# Redesigning a nanobody against a nuclear transport factor 2 family protein

The target was a nuclear transport factor 2 family protein from Pseudomonadota.

Target sequence: MSWCMGAEGSLSIIGVDIMQDVKAITALIERYFDATYRGDVALLRSVFDPRARVIGEINGVPYAKHIDEYLAGVAGRQSPEEVGDPVVMTLLALDVQHTIAMVKLHVQMLGFNYYNFFSLVRQQRAWRVMTKTLTHQP

Starting nanobody, numbered sequentially along the chain: QVQLQESGGGLVQAGGSLRLSCAASGSLSHLTLVGWYRQAPGKQREFVAISNGDFTYYAGSVKGRFTISRDNAKNTVYLQMNSLEPEDTAVYYCNVFQSAKDYWGQGTQVTVSA

The predicted pose of the binder on its target:
């Protein structure tokens, strides 16, 4: 809870702060989608906290990687852009609680339906993904 | 580059309804946030509603009375306002947030009489 309630007229700054988090996270997810589509490793790295983990399941096989290993995998394969895949990426849910958030994504890519749950933290007014939990299905 | 034009404002009695429209003249993406803000005389602009089509947030003062929606085929954003109160009197602005940039309409006046 913000303690600026003592100021007469919760400044529209307070209301703008709530919207700033929603807008900032949406912009971060736009950056994630663009980086994923282009295979842009540097841009993709900027979405994640350096301690981030990517965890889940791909083709029935457990997947657990530190962000550095995950990004090496992205660097080592052709991007959706390079192969001309008509990727569709949707931000399905966003829940912001003070300095943490969660996001649900659906990504139709390369013939698969990926679902991603992101956990996010805000540190020094910057949002970053801390965990990407993923699965895919036909 | 997005240009926005609001319409549908006017004078209405308390308890009444209005529907605002906002026509966009640019391409909107799946990730575009569309929203409505309002500014009463002498006050700062305040948040009313924001949505990407799948999730939606409302200001507490309008939740349950106002509904934001959009028609992607028509590139149009709507705000259905029900159970209007005199405190809802304001200029209402359409907002689009896309590619980390805000776009604003010129506003439409809503006046709710007692």
């Amino acid at each position: 809870m913000s303690w600026c309630m003592g100021a007469e007229g919760s400044l529209s700054i307070i209301g703008v702060d709530i919207m700033q988090d929603v807008k900032a996270i949406t912009a971060l997810i736009e950056r994630y989608f663009d980086a994923t589509y282009r295979g842009d490793v540097a841009l993709l790295r900027s979405v994640f906290d350096p301690r981030a983990r990517v965890i889940g399941e791909i083709n029935g096989v457990p997947y657990a990687k530190h962000i550095d290993e995950y990004l090496a995998g992205v660097a080592g394969r052709q991007s959706p852009e390079e192969v001309g895949d008509p990727v569709v990426m949707t931000l399905l849910a966003l829940d912001v609680q003070h300095t943490i958030a969660m996001v649900k994504l659906h990504v139709q890519m390369l013939g698969f339906n990926y679902y991603n749950f992101f956990s996010l933290v805000r540190q020094q007014r910057a949002w970053r993904v801390m965990t990407k939990t993923l699965t895919h299905q036909p | 580059q997005v240009q926005l034009q609001e319409s549908g404002g006017g004078l209405v009695q308390a308890g009444g309804s209005l529907r605002l429209s906002c026509a966009a003249s640019g391409s909107l993406s799946h990730l575009t946030l569309v929203g409505w803000y309002r500014q009463a005389p002498g006050k700062q602009r305040e948040f009313v509603a924001i949505s990407n089509g799948d999730f939606t947030y409302y200001a507490g003062s309008v939740k349950g009375r106002f509904t934001i929606s959009r028609d992607n085929a028509k590139n149009t954003v709507y705000l259905q306002m029900n159970s209007l109160e005199p405190e809802d009197t304001a200029v209402y602005y359409c907002n689009v947030f896309q590619s980390a940039k805000d776009y604003w309409g010129q506003g439409t006046q809503v006046t709710v009489s007692a």

Every structure and binding outcome here came from prediction, and none was measured.

## Step 1: F97K

The swap F97K in CDR3 was predicted to weaken binding greatly, so the starting design remained the incumbent. F97 had rested against target K23 and A27, whereas the variant could not be placed with confidence. Lysine probably removed a nonpolar cover for K23 and set like charges side by side.

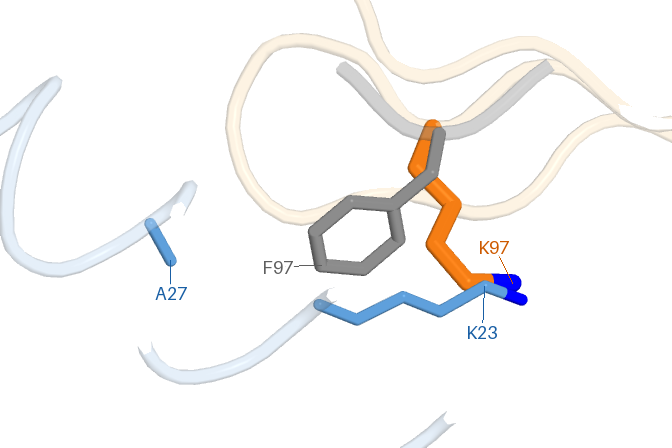
F97K overlaid on the earlier pose near target K23 and A27, with the old side chain gray, the new one orange and target residues blue. Dashes in these pictures mark polar contacts in a single prediction; the text goes by what most predictions agree on, which may be fewer bonds.

## Step 2: L33N

With L33N in CDR1, the nanobody was predicted to bind far worse, and the swap was dropped. The leucine had lain against V22, K23 and T26 on a target helix. No reliable pose emerged with asparagine, which was probably too polar for this patch.

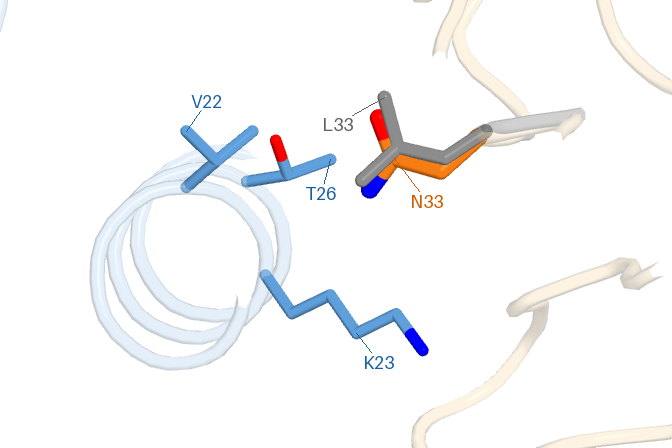
L33N overlaid on the earlier pose beside target V22, K23 and T26.

## Step 3: D102G

D102G in CDR3 was predicted to impair binding severely and was discarded. The aspartate had formed a salt bridge with target K23, and without it the binding geometry became uncertain. This suggested that the lysine needed a negative partner.

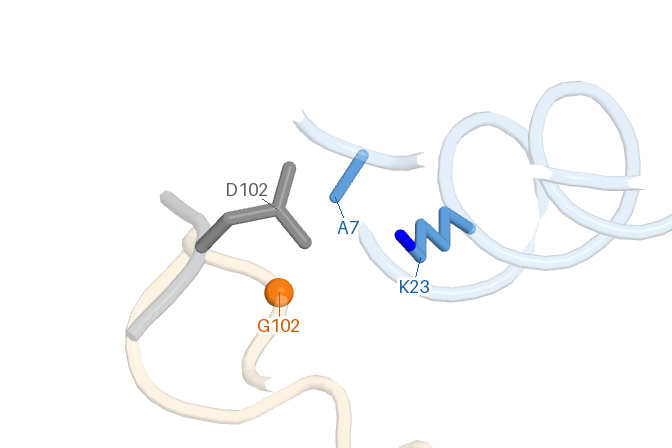
D102G with target A7 and K23.

## Step 4: D54Y and F97R

Together, D54Y in CDR2 and F97R in CDR3 were predicted to weaken binding sharply, and neither was kept. D54 had touched target L92, and F97 had covered target K23 and A27, but the variant had no dependable pose. Arginine may have repelled K23, although the tyrosine could also have contributed.

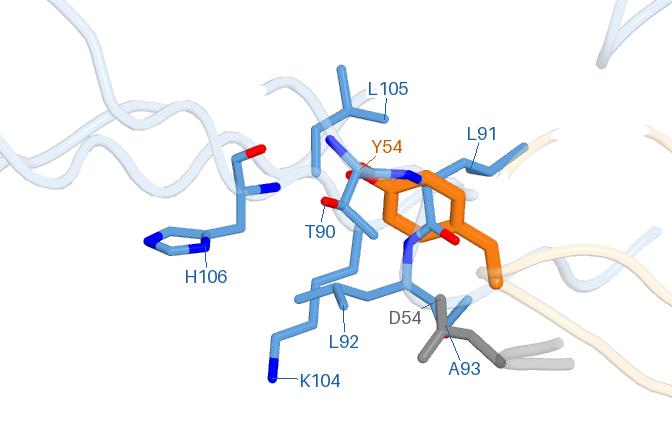
D54Y overlaid on the earlier pose near target T90, L91, L92 and A93.

## Step 5: Y57I

Y57I in CDR2 was predicted to leave binding about the same, so the incumbent stood. The tyrosine had contacted target V22 and L94 and hydrogen bonded to the backbone of L94 and V96. Isoleucine leaned on target M19 instead, while binder I50 and F55 lost touch with target K23 and A93, respectively. The new hydrophobic contact may have offset these losses.

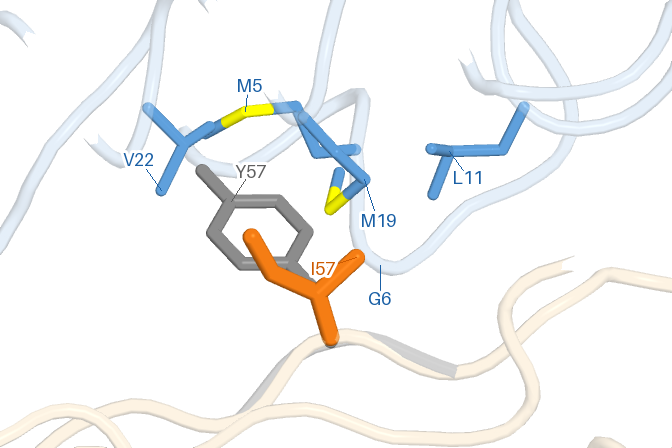
Y57I near target M19 and V22, with the old binder overlaid on the new pose.

## Step 6: N52D

The CDR2 variant N52D was predicted to bind much worse and was set aside. N52 had hydrogen bonded to the backbone of target L91, and aspartate gave no trustworthy pose. If the amide had donated to a backbone carbonyl, a carboxylate of similar shape could not have replaced it.

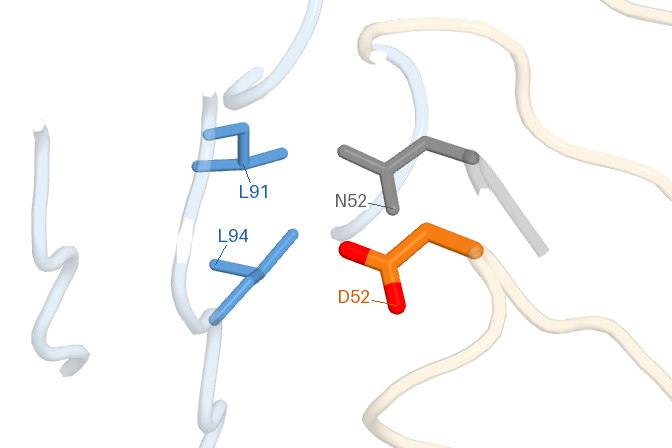
N52D beside target L91 and L94.

## Step 7: N95W

N95W in CDR3 was predicted to impair binding and was not retained. A hydrogen bond to target K23 gave way to packing against that lysine. Binder Y37 also lost its hydrogen bond to K23, I50 its contact with K23, and F55 its contact with target V22. The bulky ring probably disrupted the lysine's polar surroundings.

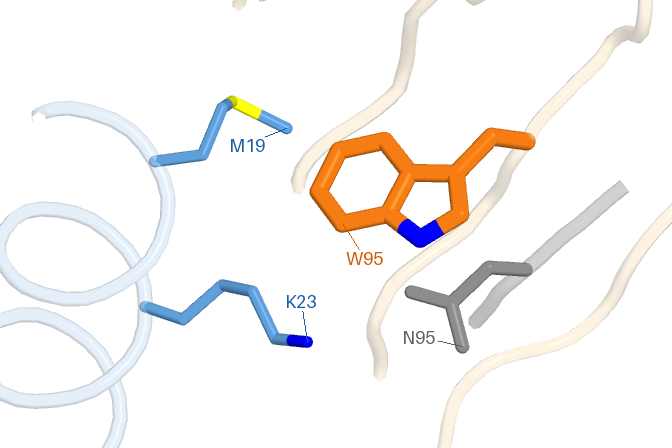
N95W with target M19 and K23.

## Step 8: Y57S and A100N

Combining Y57S in CDR2 with A100N in CDR3 was predicted to weaken binding greatly, leaving the incumbent in place. Serine made no lasting contact where tyrosine had reached target V22, L94 and V96. N100 settled against target A27, which alanine had only grazed.

The nanobody shifted, bringing its F97 onto target T26 but parting L33 from target V22, and Y37 and I50 from target K23. Since isoleucine had been tolerated at 57, lost nonpolar bulk was a plausible cause, though neither swap was tested alone.

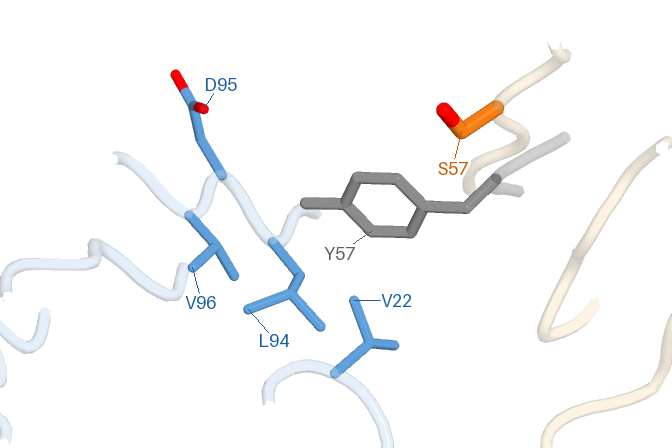
Y57S with target V22, L94, D95 and V96.

## Step 9: D54E

D54E in CDR2 was predicted to improve binding, and this variant became the incumbent. Aspartate had touched only L92 on the target strand, whereas glutamate also reached T90. With the charge unchanged, the extra methylene probably helped by extending the side chain along the strand.

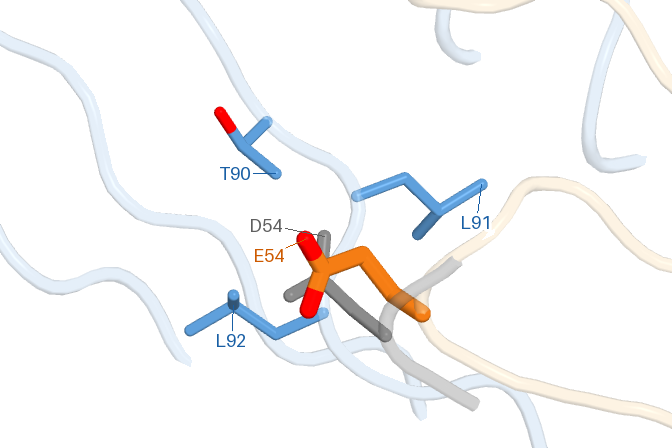
D54E beside target T90, L91 and L92.

## Step 10: L31F

The CDR1 swap L31F was predicted to strengthen binding and was carried forward. Phenylalanine preserved the leucine's contacts with target E30 and F33 and added I29 and M89. Its broad ring appeared to fill a hydrophobic space between the target's helix and strand.

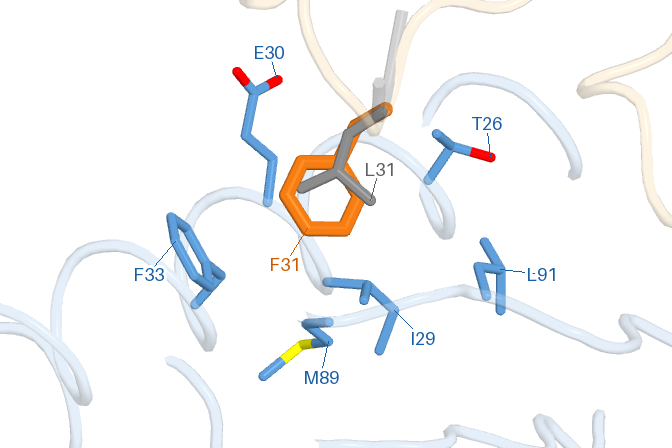
L31F among target I29, E30, F33 and M89.

## Step 11: I50F and F97G

A variant carrying I50F in CDR2 and F97G in CDR3 was predicted to bind far worse and was rejected. Position 50 stayed on target M19 but traded K23 for V22, while glycine gave up the hold of F97 on target K23 and A27. The pose moved, binder F55 met target L92, and binder Y37 lost its hydrogen bond to K23. Uncovering that lysine was a likely cause, to which either swap could have contributed.

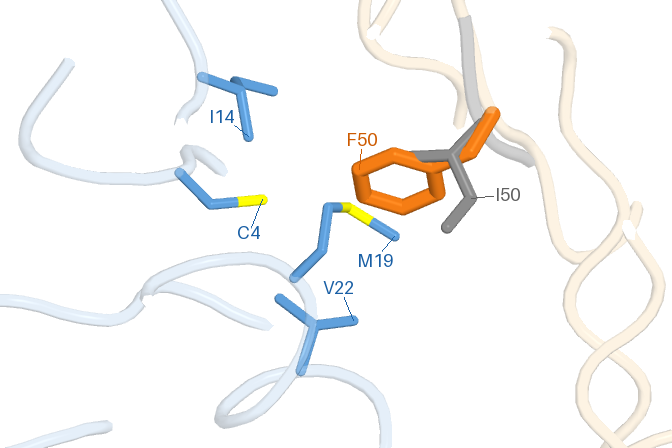
I50F near target M19 and V22, with the old binder overlaid on the new pose.

## Step 12: F31Y and F55Y

F31Y in CDR1 and F55Y in CDR2 were jointly predicted to impair binding severely, so both phenylalanines stayed. Y31 held target E30 and F33 but lost I29 and M89. Y55 retained target L91, A93 and L94, exchanging contact with V22 for a hydrogen bond to T26, and binder L33 came away from both V22 and T26. Either hydroxyl may have been a poor fit in these largely nonpolar surroundings.

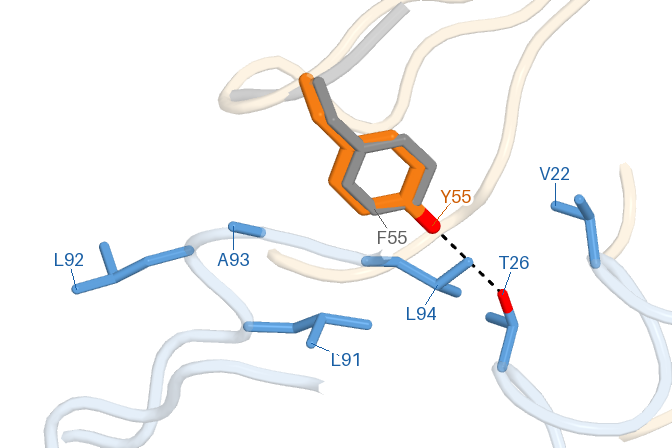
F55Y with target V22, T26, L91, A93 and L94.

## Step 13: S29N and V34M

With S29N and V34M in CDR1, the nanobody was predicted to bind better, and both swaps entered the incumbent. N29 hydrogen bonded to target E30, which serine had merely brushed. Position 34 had no persistent target contact before or after, and binder L33 lost target V22. The new bond offered the simplest explanation, but an indirect effect of methionine could not be excluded.

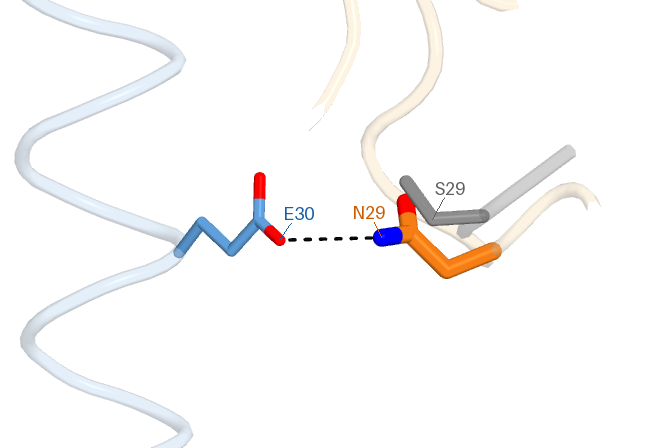
S29N beside target E30.

## Step 14: E54G

E54G in CDR2 was predicted to weaken binding, so glutamate remained. In the incumbent it lay along target T90, L91 and L92, whereas glycine scarcely reached L92. This supported the idea that position 54 benefited from a side chain long enough to cover the strand.

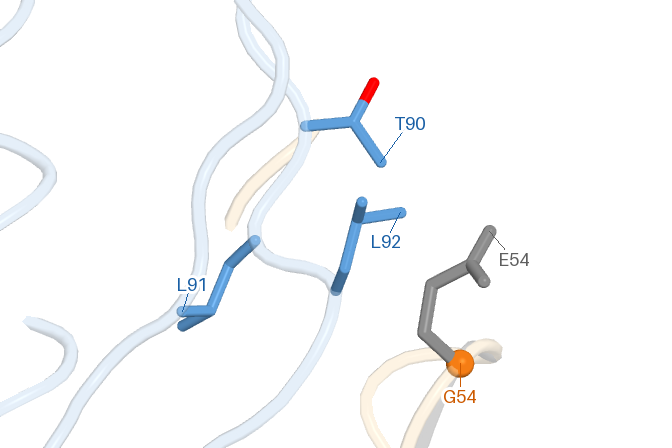
E54G with target T90, L91 and L92.

## Step 15: F31M

The CDR1 variant F31M was predicted to bind worse and was not adopted. Methionine kept target I29, E30 and F33, lost M89, and picked up T26 and L91. The contacts alone did not explain the result, though a rigid ring may have filled the space better than a flexible chain.

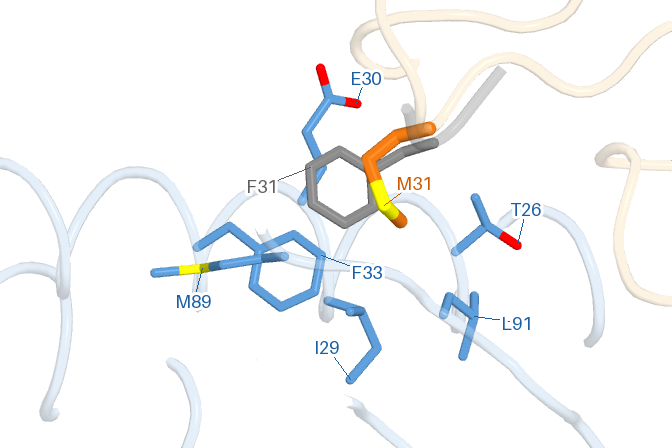
F31M among target T26, I29, E30, F33, M89 and L91.

## Step 16: E54H

After E54H in CDR2, predicted binding was essentially unchanged, and the incumbent was retained. Histidine touched target T90 and L92 but not L91, while binder F55 regained target V22. Reach therefore seemed to matter more than negative charge at position 54.

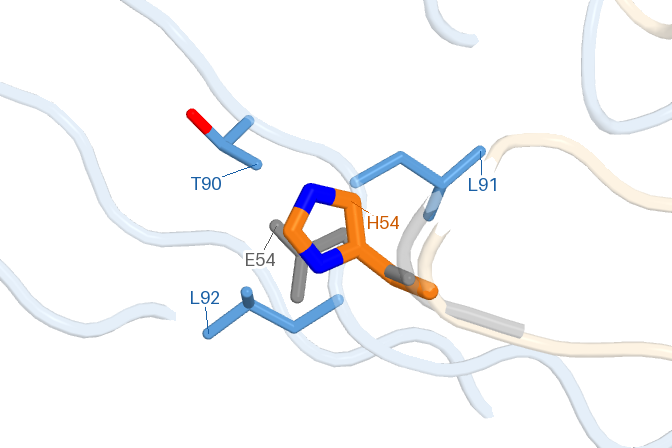
E54H beside target T90, L91 and L92.

## Step 17: N29S and F31Y

Pairing N29S with F31Y in CDR1 was predicted to weaken binding greatly, and both were discarded. Serine lost the hydrogen bond to target E30, and tyrosine lost target I29 while keeping E30, F33 and M89. Contact with I29 had also vanished in step 12, hinting that the hydroxyl fitted poorly, but F31Y was never tested alone.

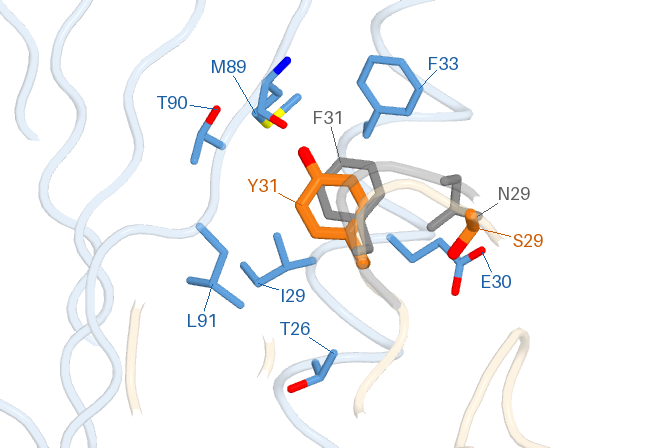
F31Y and N29S with target I29, E30, F33 and M89.

## Step 18: S99Y

S99Y in CDR3 was predicted to make little difference to binding, so serine stayed. The backbone hydrogen bond to target E30 survived, and ring packing replaced the serine's side-chain bond to that residue. The exchange appeared roughly even.

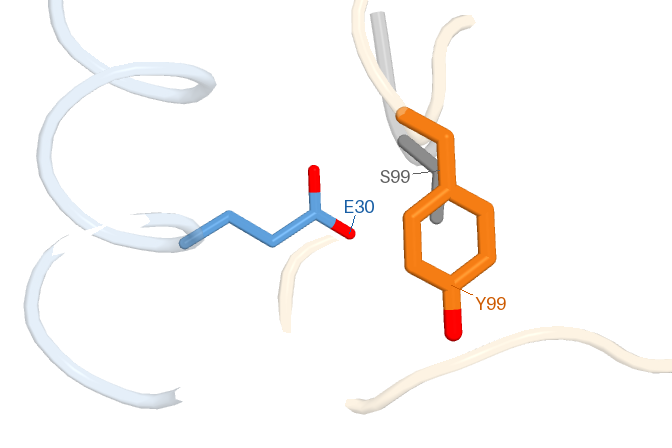
S99Y beside target E30.

## The resulting design

The best design was the incumbent from step 13, carrying S29N, L31F, V34M and D54E. It was predicted to bind far better than the starting nanobody, with a confidently modelled interface.

Final sequence: QVQLQESGGGLVQAGGSLRLSCAASGSLNHFTLMGWYRQAPGKQREFVAISNGEFTYYAGSVKGRFTISRDNAKNTVYLQMNSLEPEDTAVYYCNVFQSAKDYWGQGTQVTVSA

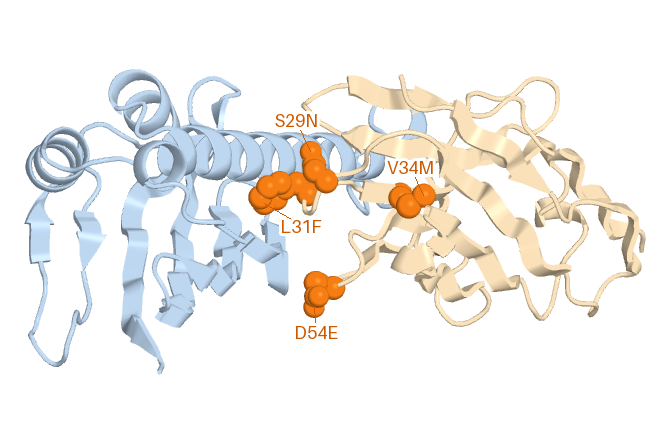
The final complex, with the target pale blue, the binder pale orange and the side chains that differ from the start as orange spheres.

## What this target wants from a binder

Around target K23, the predictions favored polar partners with a nonpolar cover: a salt bridge from binder D102, hydrogen bonds from Y37 and N95, and packing from L33 and F97. Nearby, the binder's hydrophobic F47 and I50 covered target M19.

Along the target strand from T90 to L94, they favored a neutral amide at binder position 52, phenylalanine at 55, and the reach of glutamate or histidine at 54. Binder position 57 accepted either tyrosine or isoleucine.

Against target I29, F33 and M89, phenylalanine was the preferred residue at binder position 31. Target E30 took hydrogen bonds from binder N29, favored in combination with M34, and from position 99, where serine and tyrosine served about equally.

The predictions disfavored removing the binder's charge at 102, adding a negative one at 52, or placing lysine at 97, asparagine at 33, tryptophan at 95, glycine at 54 or methionine at 31. Tyrosine at 31 or 55, serine at 57, and arginine or glycine at 97 also looked worth avoiding, although that evidence came only from paired swaps.